Designing an antibody against a MafI family immunity protein

Our target is a MafI family immunity protein from Propionibacteriales, possibly a single domain of it: MDLTSYEEIAGQLHGLLIRLDDRLPGKDITLIAEFIDANELGLALEQMADVLSEDEQPLAPDERADMLALVERMQMGNRVAGALRYCPPK

Our starting antibody Fv, numbered sequentially along each chain, is: VH: DVQLVESGGGLVQPGGSRKLSCAASGFTFSKYIMHWVRQAPEKGLEWVAYIGKNGKYKYYADTVKGRFTISRDNPKNTLFLQMTSLRSEDTAMYYCARDINYPPGQLDDNPVWGAGTTVTVSS VL: DIQLTQSPASLAVSLGQRVTISCRASESLGLASLSFIQWYQQKPGQPPKLLIYANSNLASGVPARFSGSGSGTDFSLNIHPVEEDDIAMYFCQQESIESHTFGGGTKLEIK

The two are predicted to dock like this:
Amino acid sequence: MDLTSYEEIAGQLHGLLIRLDDRLPGKDITLIAEFIDANELGLALEQMADVLSEDEQPLAPDERADMLALVERMQMGNRVAGALRYCPPK
Amino acid sequence: DVQLVESGGGLVQPGGSRKLSCAASGFTFSKYIMHWVRQAPEKGLEWVAYIGKNGKYKYYADTVKGRFTISRDNPKNTLFLQMTSLRSEDTAMYYCARDINYPPGQLDDNPVWGAGTTVTVSS
Amino acid sequence: DIQLTQSPASLAVSLGQRVTISCRASESLGLASLSFIQWYQQKPGQPPKLLIYANSNLASGVPARFSGSGSGTDFSLNIHPVEEDDIAMYFCQQESIESHTFGGGTKLEIK
């Protein structure tokens, strides 16, 4: 993965943090942002999905699609997609 | 050691009501999505309903919407299916099933099915 | 609810042959790695047993001669080589957020 791709994915993850801030506790937002800043982009997305899943937080179709597009782009398998199964539609 | 035991089946008249129970043991019940699945004699499997971990979100097959209610009592490790307005086509073996768990760290977490309880709707 | 259409409804094969069972969804389930489609085996008088989960993952304790594949609307279960213990009904199931429907089933017999 080239440097441009890392920067684009990090930007998309920061955008998701803003869009989801009403559904993520502040401590988790801080941790996810630290993962993004440390270039642990997979861990950032995993943490985001795990927190949403554990609390069964609702996701709009575009929020779900954007997270799943990142799964595909980072070739992360089905862990995140599996966790998002517990998130109801918004 | 993981076990699901259904109860509450039996013979009921059309239009009647029945509440099924499923007692869970050997696992942390509140961490799993739970299902009811039915199978009429010599027929295929039909998904009936599923319920989220904390009981807030409930989903039903089109064939039972408005007549059946799924619920759970997590402190008592029990899943329920309240059936009303029963019809002859509701006659089936009803299975309680634990869903596959996708959170990390649950590597050998296959779904678990009970042996079922039979509901017969007949006049 | 998403409808799943299985084919064939029944088949008979010789031991050692390859079997492919199809499952077609009424709407796309997405990419292969994101498709939550399961395959179950059911023998008479028993509850179903999971073979494959999330399209292509082998369930614990299931022999590697079972495999799953597909994407979009088209999914398949492959059994190779077929053994006598494989005489059973086979069901696909999808787990979308709002429904967890099953296919109509496929009966496998050995000639």

Every structure here, and every gain, loss or lack of change, is a computed estimate rather than a measurement.

We begin with light-chain A54W in CDR-L2, where the alanine only grazes target N78. The modelled interface comes out about even. Tryptophan rests against target N78 and G82, and heavy-chain Y102 reaches target A83 but loses its backbone hydrogen bond to target Y86. These effects may cancel, and we keep the starting design.

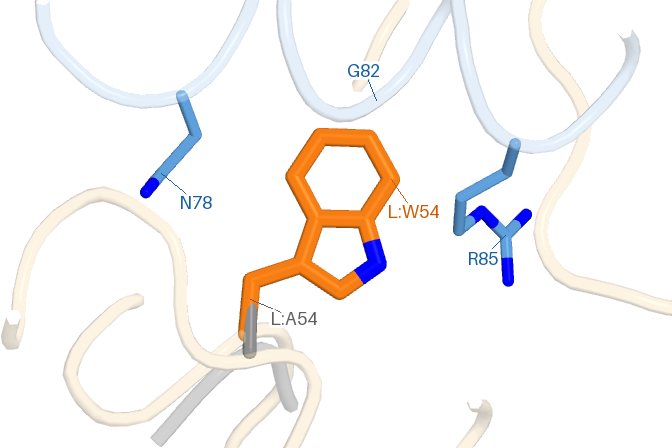
Light-chain A54W is shown near target N78, G82 and R85, with the old side chain gray, the new one orange and target residues blue. Each close-up shows one of several predicted models, with close polar atoms joined by dashes; the text goes by what most predictions agree on, which may be fewer bonds.

The next trial pairs heavy-chain N54S in CDR-H2 with heavy-chain P103G in CDR-H3. The asparagine hydrogen-bonds to target E56, and the proline leans on target Y86. Together they give a predicted gain and become the current lead. Serine bonds to E56 through both side chain and backbone, glycine makes no lasting contact, and light-chain E95 settles against target R85. A better grip on E56 or a more flexible CDR-H3 could be responsible, but we cannot separate the two.

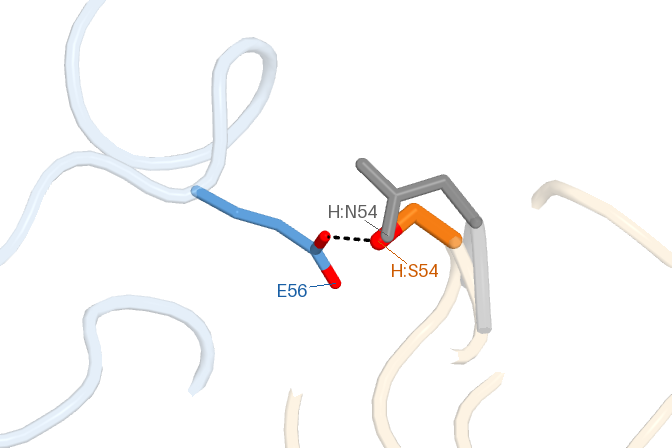
Heavy-chain N54S is shown beside target E56.

Now consider heavy-chain G52F, also in CDR-H2, where glycine hardly reaches target E56. The modelled interface improves greatly, and we carry this substitution forward. The ring lies against target E56, Y86, C87 and P88, probably filling space that glycine left empty where a target helix gives way to a loop. Heavy-chain I33 gains a backbone hydrogen bond to Y86, while heavy-chain K53 trades its salt bridge with target E54 for a bond to that residue's backbone.

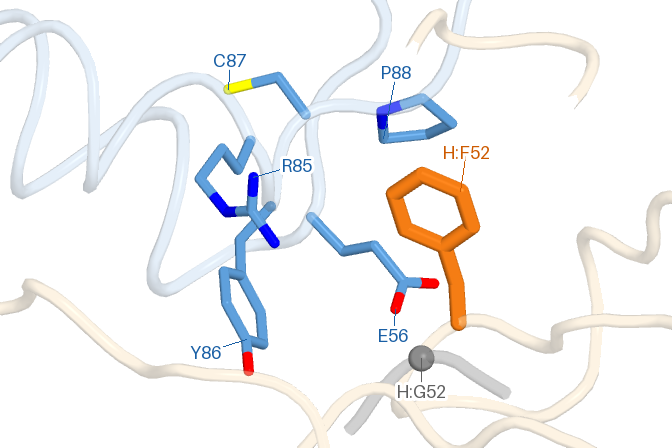
Heavy-chain G52F is shown with target E56, R85, Y86, C87 and P88.

Heavy-chain F52V replaces that ring, which spans target E56 and Y86 through P88, with a small branched side chain. We see a large predicted loss. Valine touches only E56, and heavy-chain I33 and K53 lose hydrogen bonds to the target. Being hydrophobic is apparently insufficient without the reach to cross this space.

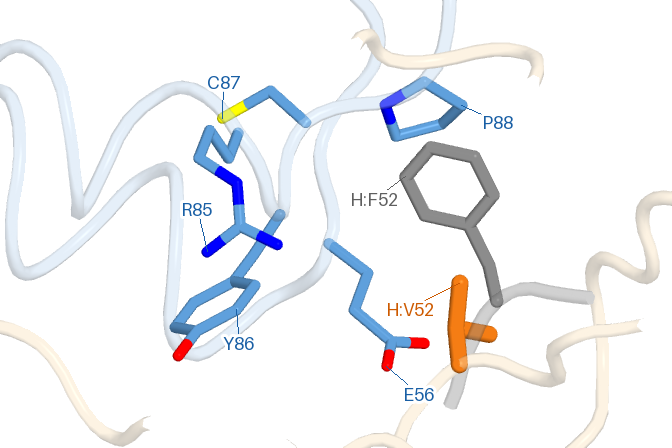
Heavy-chain F52V is shown with target E56, R85, Y86, C87 and P88.

Further along CDR-H2 we try heavy-chain Y57R, replacing a tyrosine that lies against target E56 and P88. The modelled interface deteriorates sharply. Arginine forms a salt bridge with E56 but leaves P88, and the antibody shifts on the target. Heavy-chain F52 loses target C87 and P88, and heavy-chain I33 loses its bond to target Y86. The new charge pair seems to come at the expense of the surrounding fit.

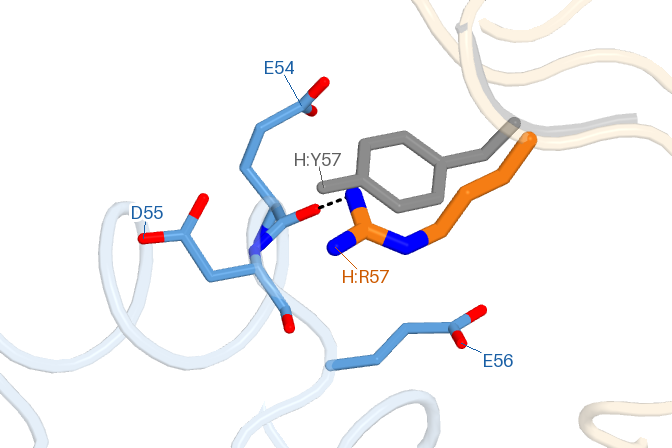
Heavy-chain Y57R is shown near target E54, D55 and E56, with the old binder laid onto the new pose.

In CDR-L3, light-chain I97E changes an isoleucine that touches target R64 and P89. The prediction is essentially unchanged. Glutamate keeps P89, adds target P61 and forms a salt bridge with R64. Pairing charges costs both partners some of their contact with water, which may explain the lack of benefit. Isoleucine stays.

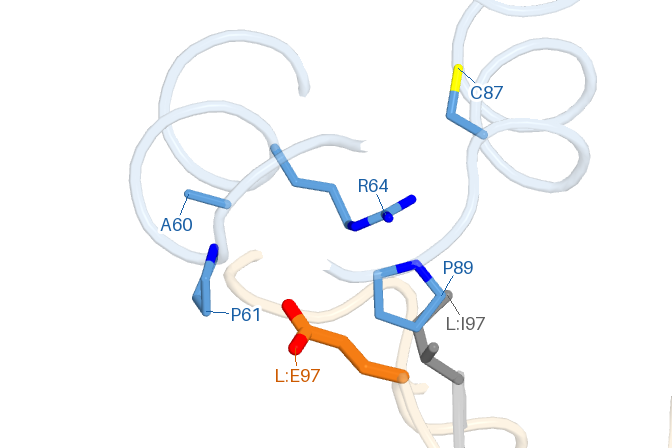
Light-chain I97E is shown with target A60, P61, R64, C87 and P89.

Heavy-chain Y59K removes a CDR-H2 ring that sits against target P89. This trial is predicted to be neutral, so the current lead stands. Lysine scarcely meets P89, which suggests that the tyrosine's contact there contributes little.

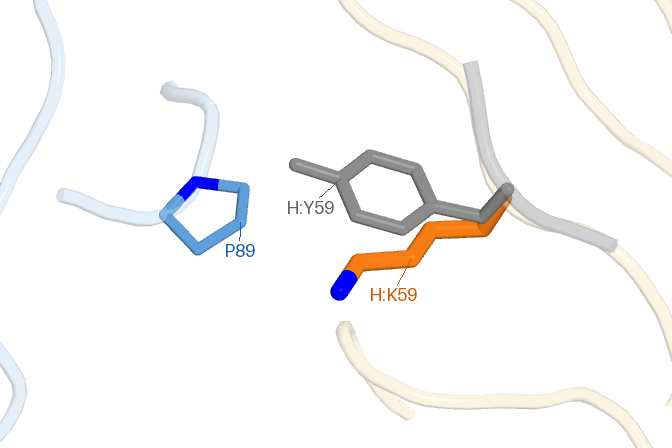
Heavy-chain Y59K is shown beside target P89.

Next, heavy-chain Y102P comes with light-chain E95D. The tyrosine, in CDR-H3, covers target G82, and the glutamate, in CDR-L3, forms a salt bridge with target R85. The modelled interface holds steady, and neither substitution is adopted. Proline still covers G82 and the shorter aspartate still pairs with R85, so both jobs appear to survive the change in shape.

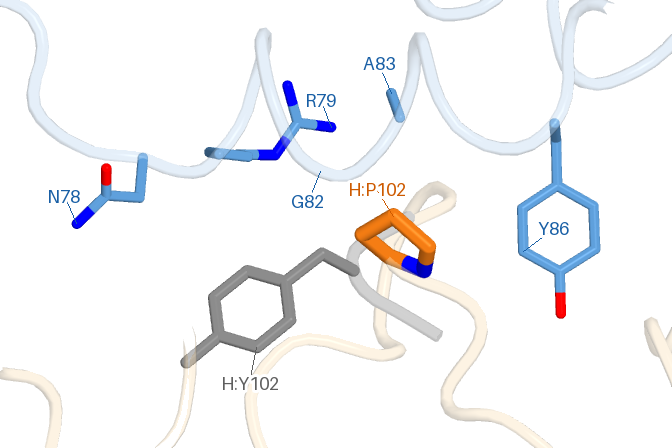
Heavy-chain Y102P is shown with target N78, R79, G82, A83 and Y86.

Another pair joins heavy-chain Y57T with heavy-chain D99G. The tyrosine contacts target E56 and P88, while the aspartate, in CDR-H3, forms a salt bridge with target R85. There is no clear predicted gain or loss, and we keep the current lead. Threonine retains only P88, and glycine gives up the salt bridge, just brushing target Y86. Light-chain E95 may be partner enough for R85, although one substitution could be masking the other.

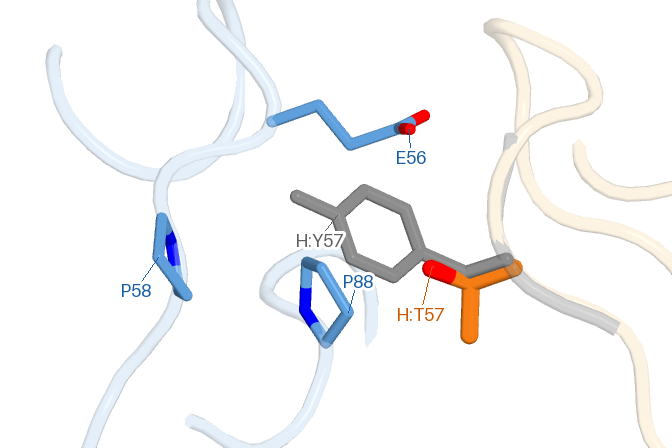
Heavy-chain Y57T is shown with target E56, P58 and P88.

With heavy-chain F52T, we put a small polar residue in place of the ring that contacts target E56, Y86, C87 and P88. A large predicted loss follows. Threonine makes only glancing contact with E56, and hydrogen bonds from heavy-chain I33 and K53 disappear. As with valine, the likely problem is unfilled space and poorer support for the neighbors.

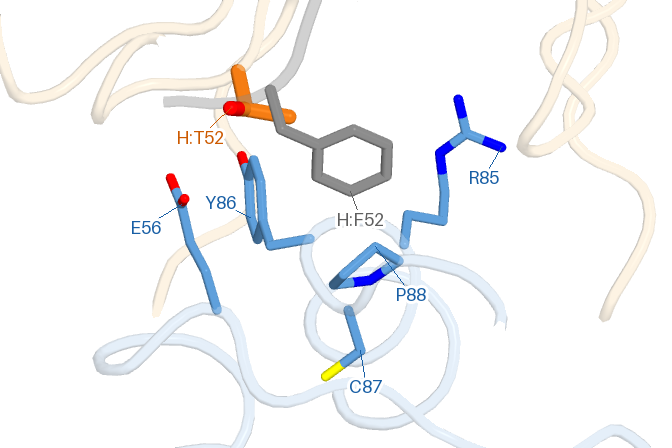
Heavy-chain F52T is shown with target E56, R85, Y86, C87 and P88.

Next door is heavy-chain K53Q. The lysine hydrogen-bonds to the backbone of target S53 and E54, binds target E56 through its own backbone, and touches target Y86. The prediction hardly moves, and lysine stays. Glutamine keeps the bonds to S53 and E56 and exchanges the E54 backbone for that of Y86. Donating hydrogen bonds seems to matter more here than carrying a charge.

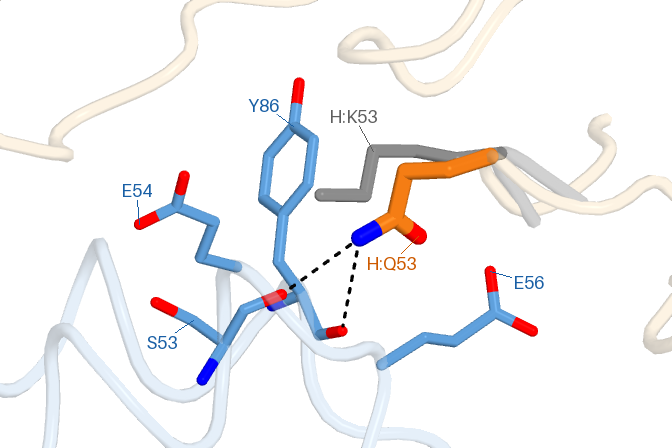
Heavy-chain K53Q is shown with target S53, E54, E56 and Y86.

Over in CDR-L1, light-chain L31I alters a leucine resting on L68 and E72 of a target helix. The modelled interface is much as before, so we retain leucine. Isoleucine keeps both contacts and adds target A65, probably too modest a difference between two similarly sized side chains to count.

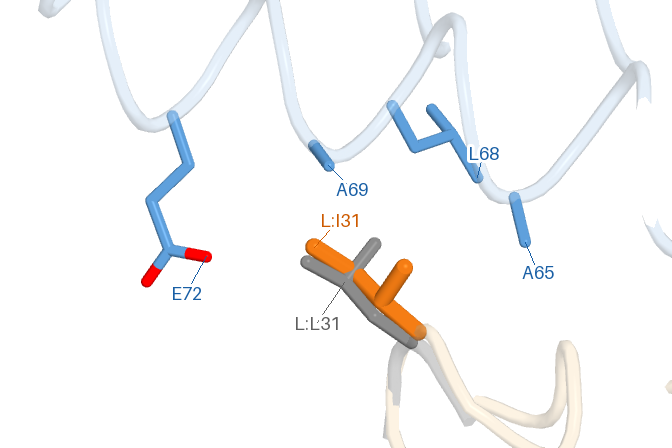
Light-chain L31I is shown with target A65, L68, A69 and E72.

Heavy-chain Y57F removes just the hydroxyl from the tyrosine beside target E56 and P88. The result is a predicted loss. Phenylalanine keeps P88 but no longer touches E56. Threonine also lost E56 with no net penalty in its paired trial, so that contact alone is not a sufficient explanation. Tyrosine and threonine share a hydroxyl, which may matter, though we see no hydrogen bond from it to the target.

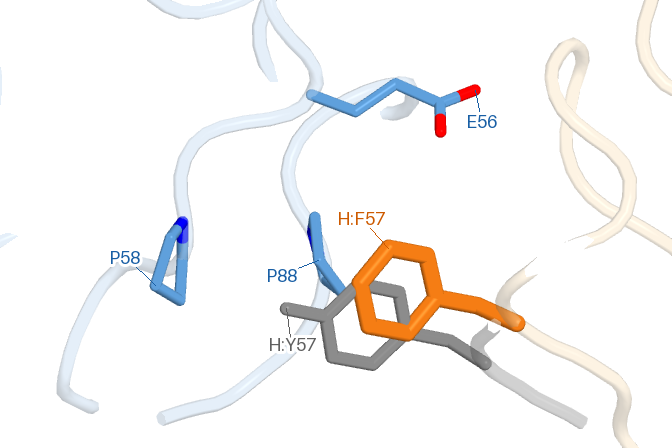
Heavy-chain Y57F is shown with target E56, P58 and P88.

Heavy-chain F52H offers a smaller, more polar ring for the site formed by target E56, Y86, C87 and P88. The modelled interface deteriorates substantially. Histidine keeps Y86 and P88 and hydrogen-bonds to the Y86 backbone, but it loses E56 and C87, and the bond from heavy-chain I33 goes again. Taken with valine and threonine, this suggests that the site needs both the size and the nonpolar face of phenylalanine.

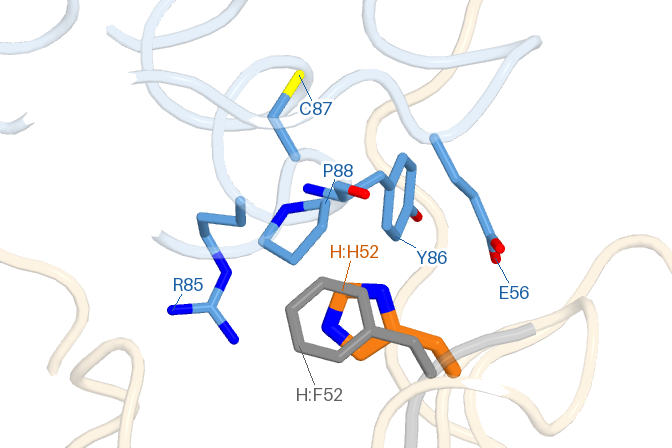
Heavy-chain F52H is shown with target E56, R85, Y86, C87 and P88.

We then combine heavy-chain Y57R with light-chain L31P. The tyrosine contacts target E56 and P88, and the leucine contacts target L68 and E72. The pair brings a large predicted loss. Arginine pairs with E56 and bonds to the backbone of target S53 and Y86, yet leaves P88, while proline has no stable hold on the target. The arginine was already very costly alone, so we cannot tell how much the proline adds.

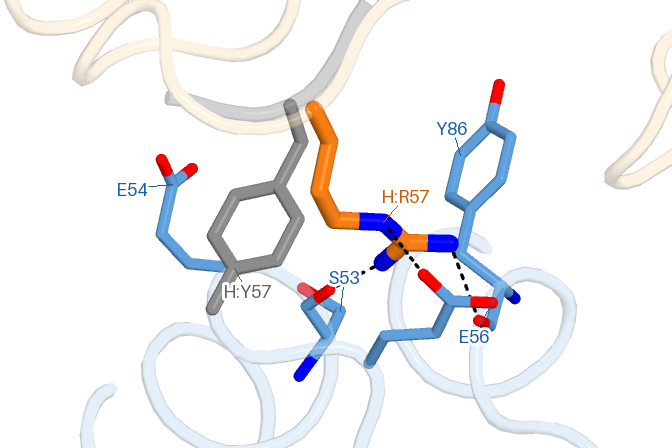
Heavy-chain Y57R is shown near target S53, E54, E56 and Y86, with the old binder laid onto the new pose.

In CDR-H3, heavy-chain I100Y replaces a residue whose backbone hydrogen-bonds to target Y86. The predicted outcome is level with the current lead, which we keep. Tyrosine preserves that bond and adds packing and hydrogen bonding with target R85, but heavy-chain Y102 comes away from target G82. The loop may simply be trading one contact for another.

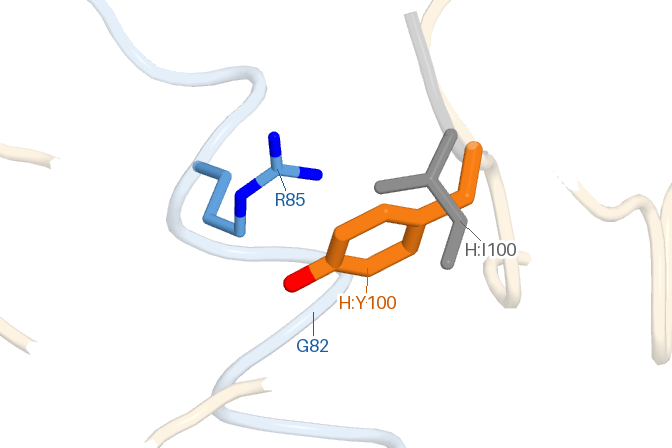
Heavy-chain I100Y is shown with target G82 and R85.

Heavy-chain Y57Q puts a flexible amide where tyrosine meets target E56 and P88. Here the predicted loss is large. Glutamine keeps only P88, and heavy-chain I33 loses its bond to target Y86, just as it did with arginine. Long, flexible side chains may support this part of the interface poorly, although their direct contacts do not fully explain the pattern.

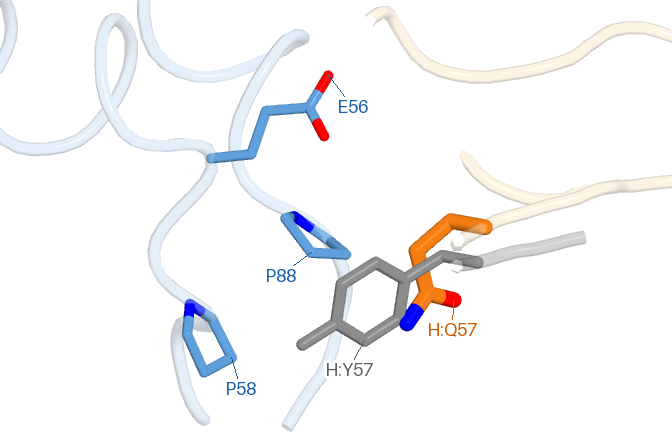
Heavy-chain Y57Q is shown with target E56, P58 and P88.

Light-chain L31W places a large ring system where leucine touches target L68 and E72. The modelled interface improves, and this becomes the current lead. Tryptophan leaves E72, keeps L68 and extends to target A81, L84 and R85, plausibly covering a largely nonpolar patch between helices that leucine and isoleucine do not span. Heavy-chain D99 also gains a hydrogen bond to target Y86, as heavy-chain I100 loses its own.

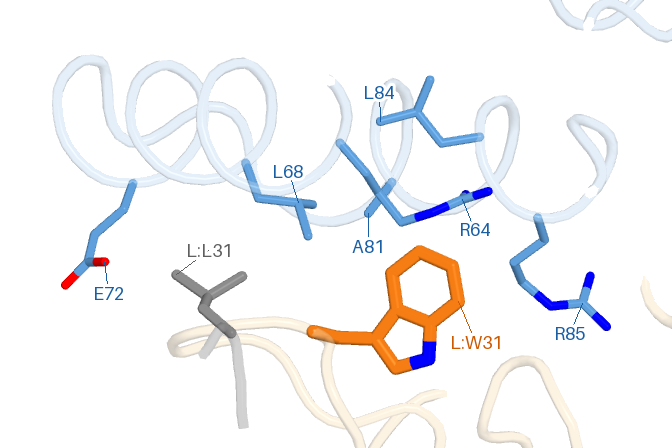
Light-chain L31W is shown with target R64, L68, E72, A81, L84 and R85.

That design is the best overall, carrying heavy-chain G52F, N54S and P103G with light-chain L31W. It shows a large predicted gain over the start, and its interface is modelled with confidence. Its sequence is: VH: DVQLVESGGGLVQPGGSRKLSCAASGFTFSKYIMHWVRQAPEKGLEWVAYIFKSGKYKYYADTVKGRFTISRDNPKNTLFLQMTSLRSEDTAMYYCARDINYGPGQLDDNPVWGAGTTVTVSS VL: DIQLTQSPASLAVSLGQRVTISCRASESLGWASLSFIQWYQQKPGQPPKLLIYANSNLASGVPARFSGSGSGTDFSLNIHPVEEDDIAMYFCQQESIESHTFGGGTKLEIK

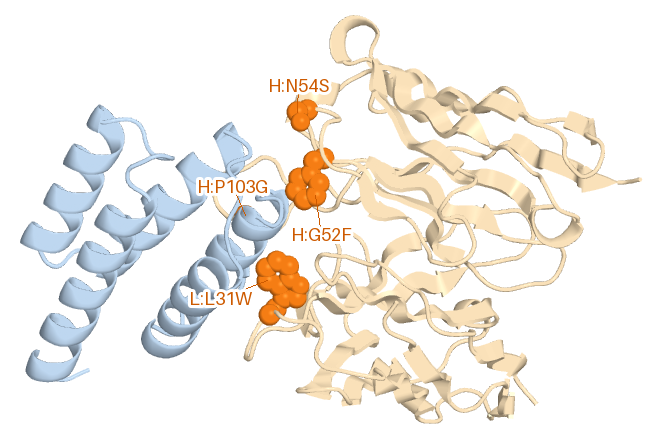
The whole final complex is shown with the target pale blue, the binder pale orange and the side chains that differ from the start as orange spheres.

So what does this target want? Above all, the predictions favor phenylalanine at heavy-chain 52, against target E56 and Y86 through P88, with tyrosine beside it at heavy-chain 57. They also favor tryptophan at light-chain 31, bridging target L68 and the helix that carries A81, L84 and R85. Around these rings, the favored design uses heavy-chain K53 and S54 to hydrogen-bond to the target's S53 to E56 region, pairs target R85 with acidic heavy-chain D99 and light-chain E95, and has glycine at heavy-chain 103, which was tried only alongside S54.

The predictions leave more freedom at heavy-chain 59 and 100 and light-chain 54 and 97. They argue against smaller or more polar residues at heavy-chain 52, and against arginine, glutamine or phenylalanine at heavy-chain 57. They favor filling the nonpolar sites over adding salt bridges, especially a bridge that disturbs the fit around target Y86 and P88.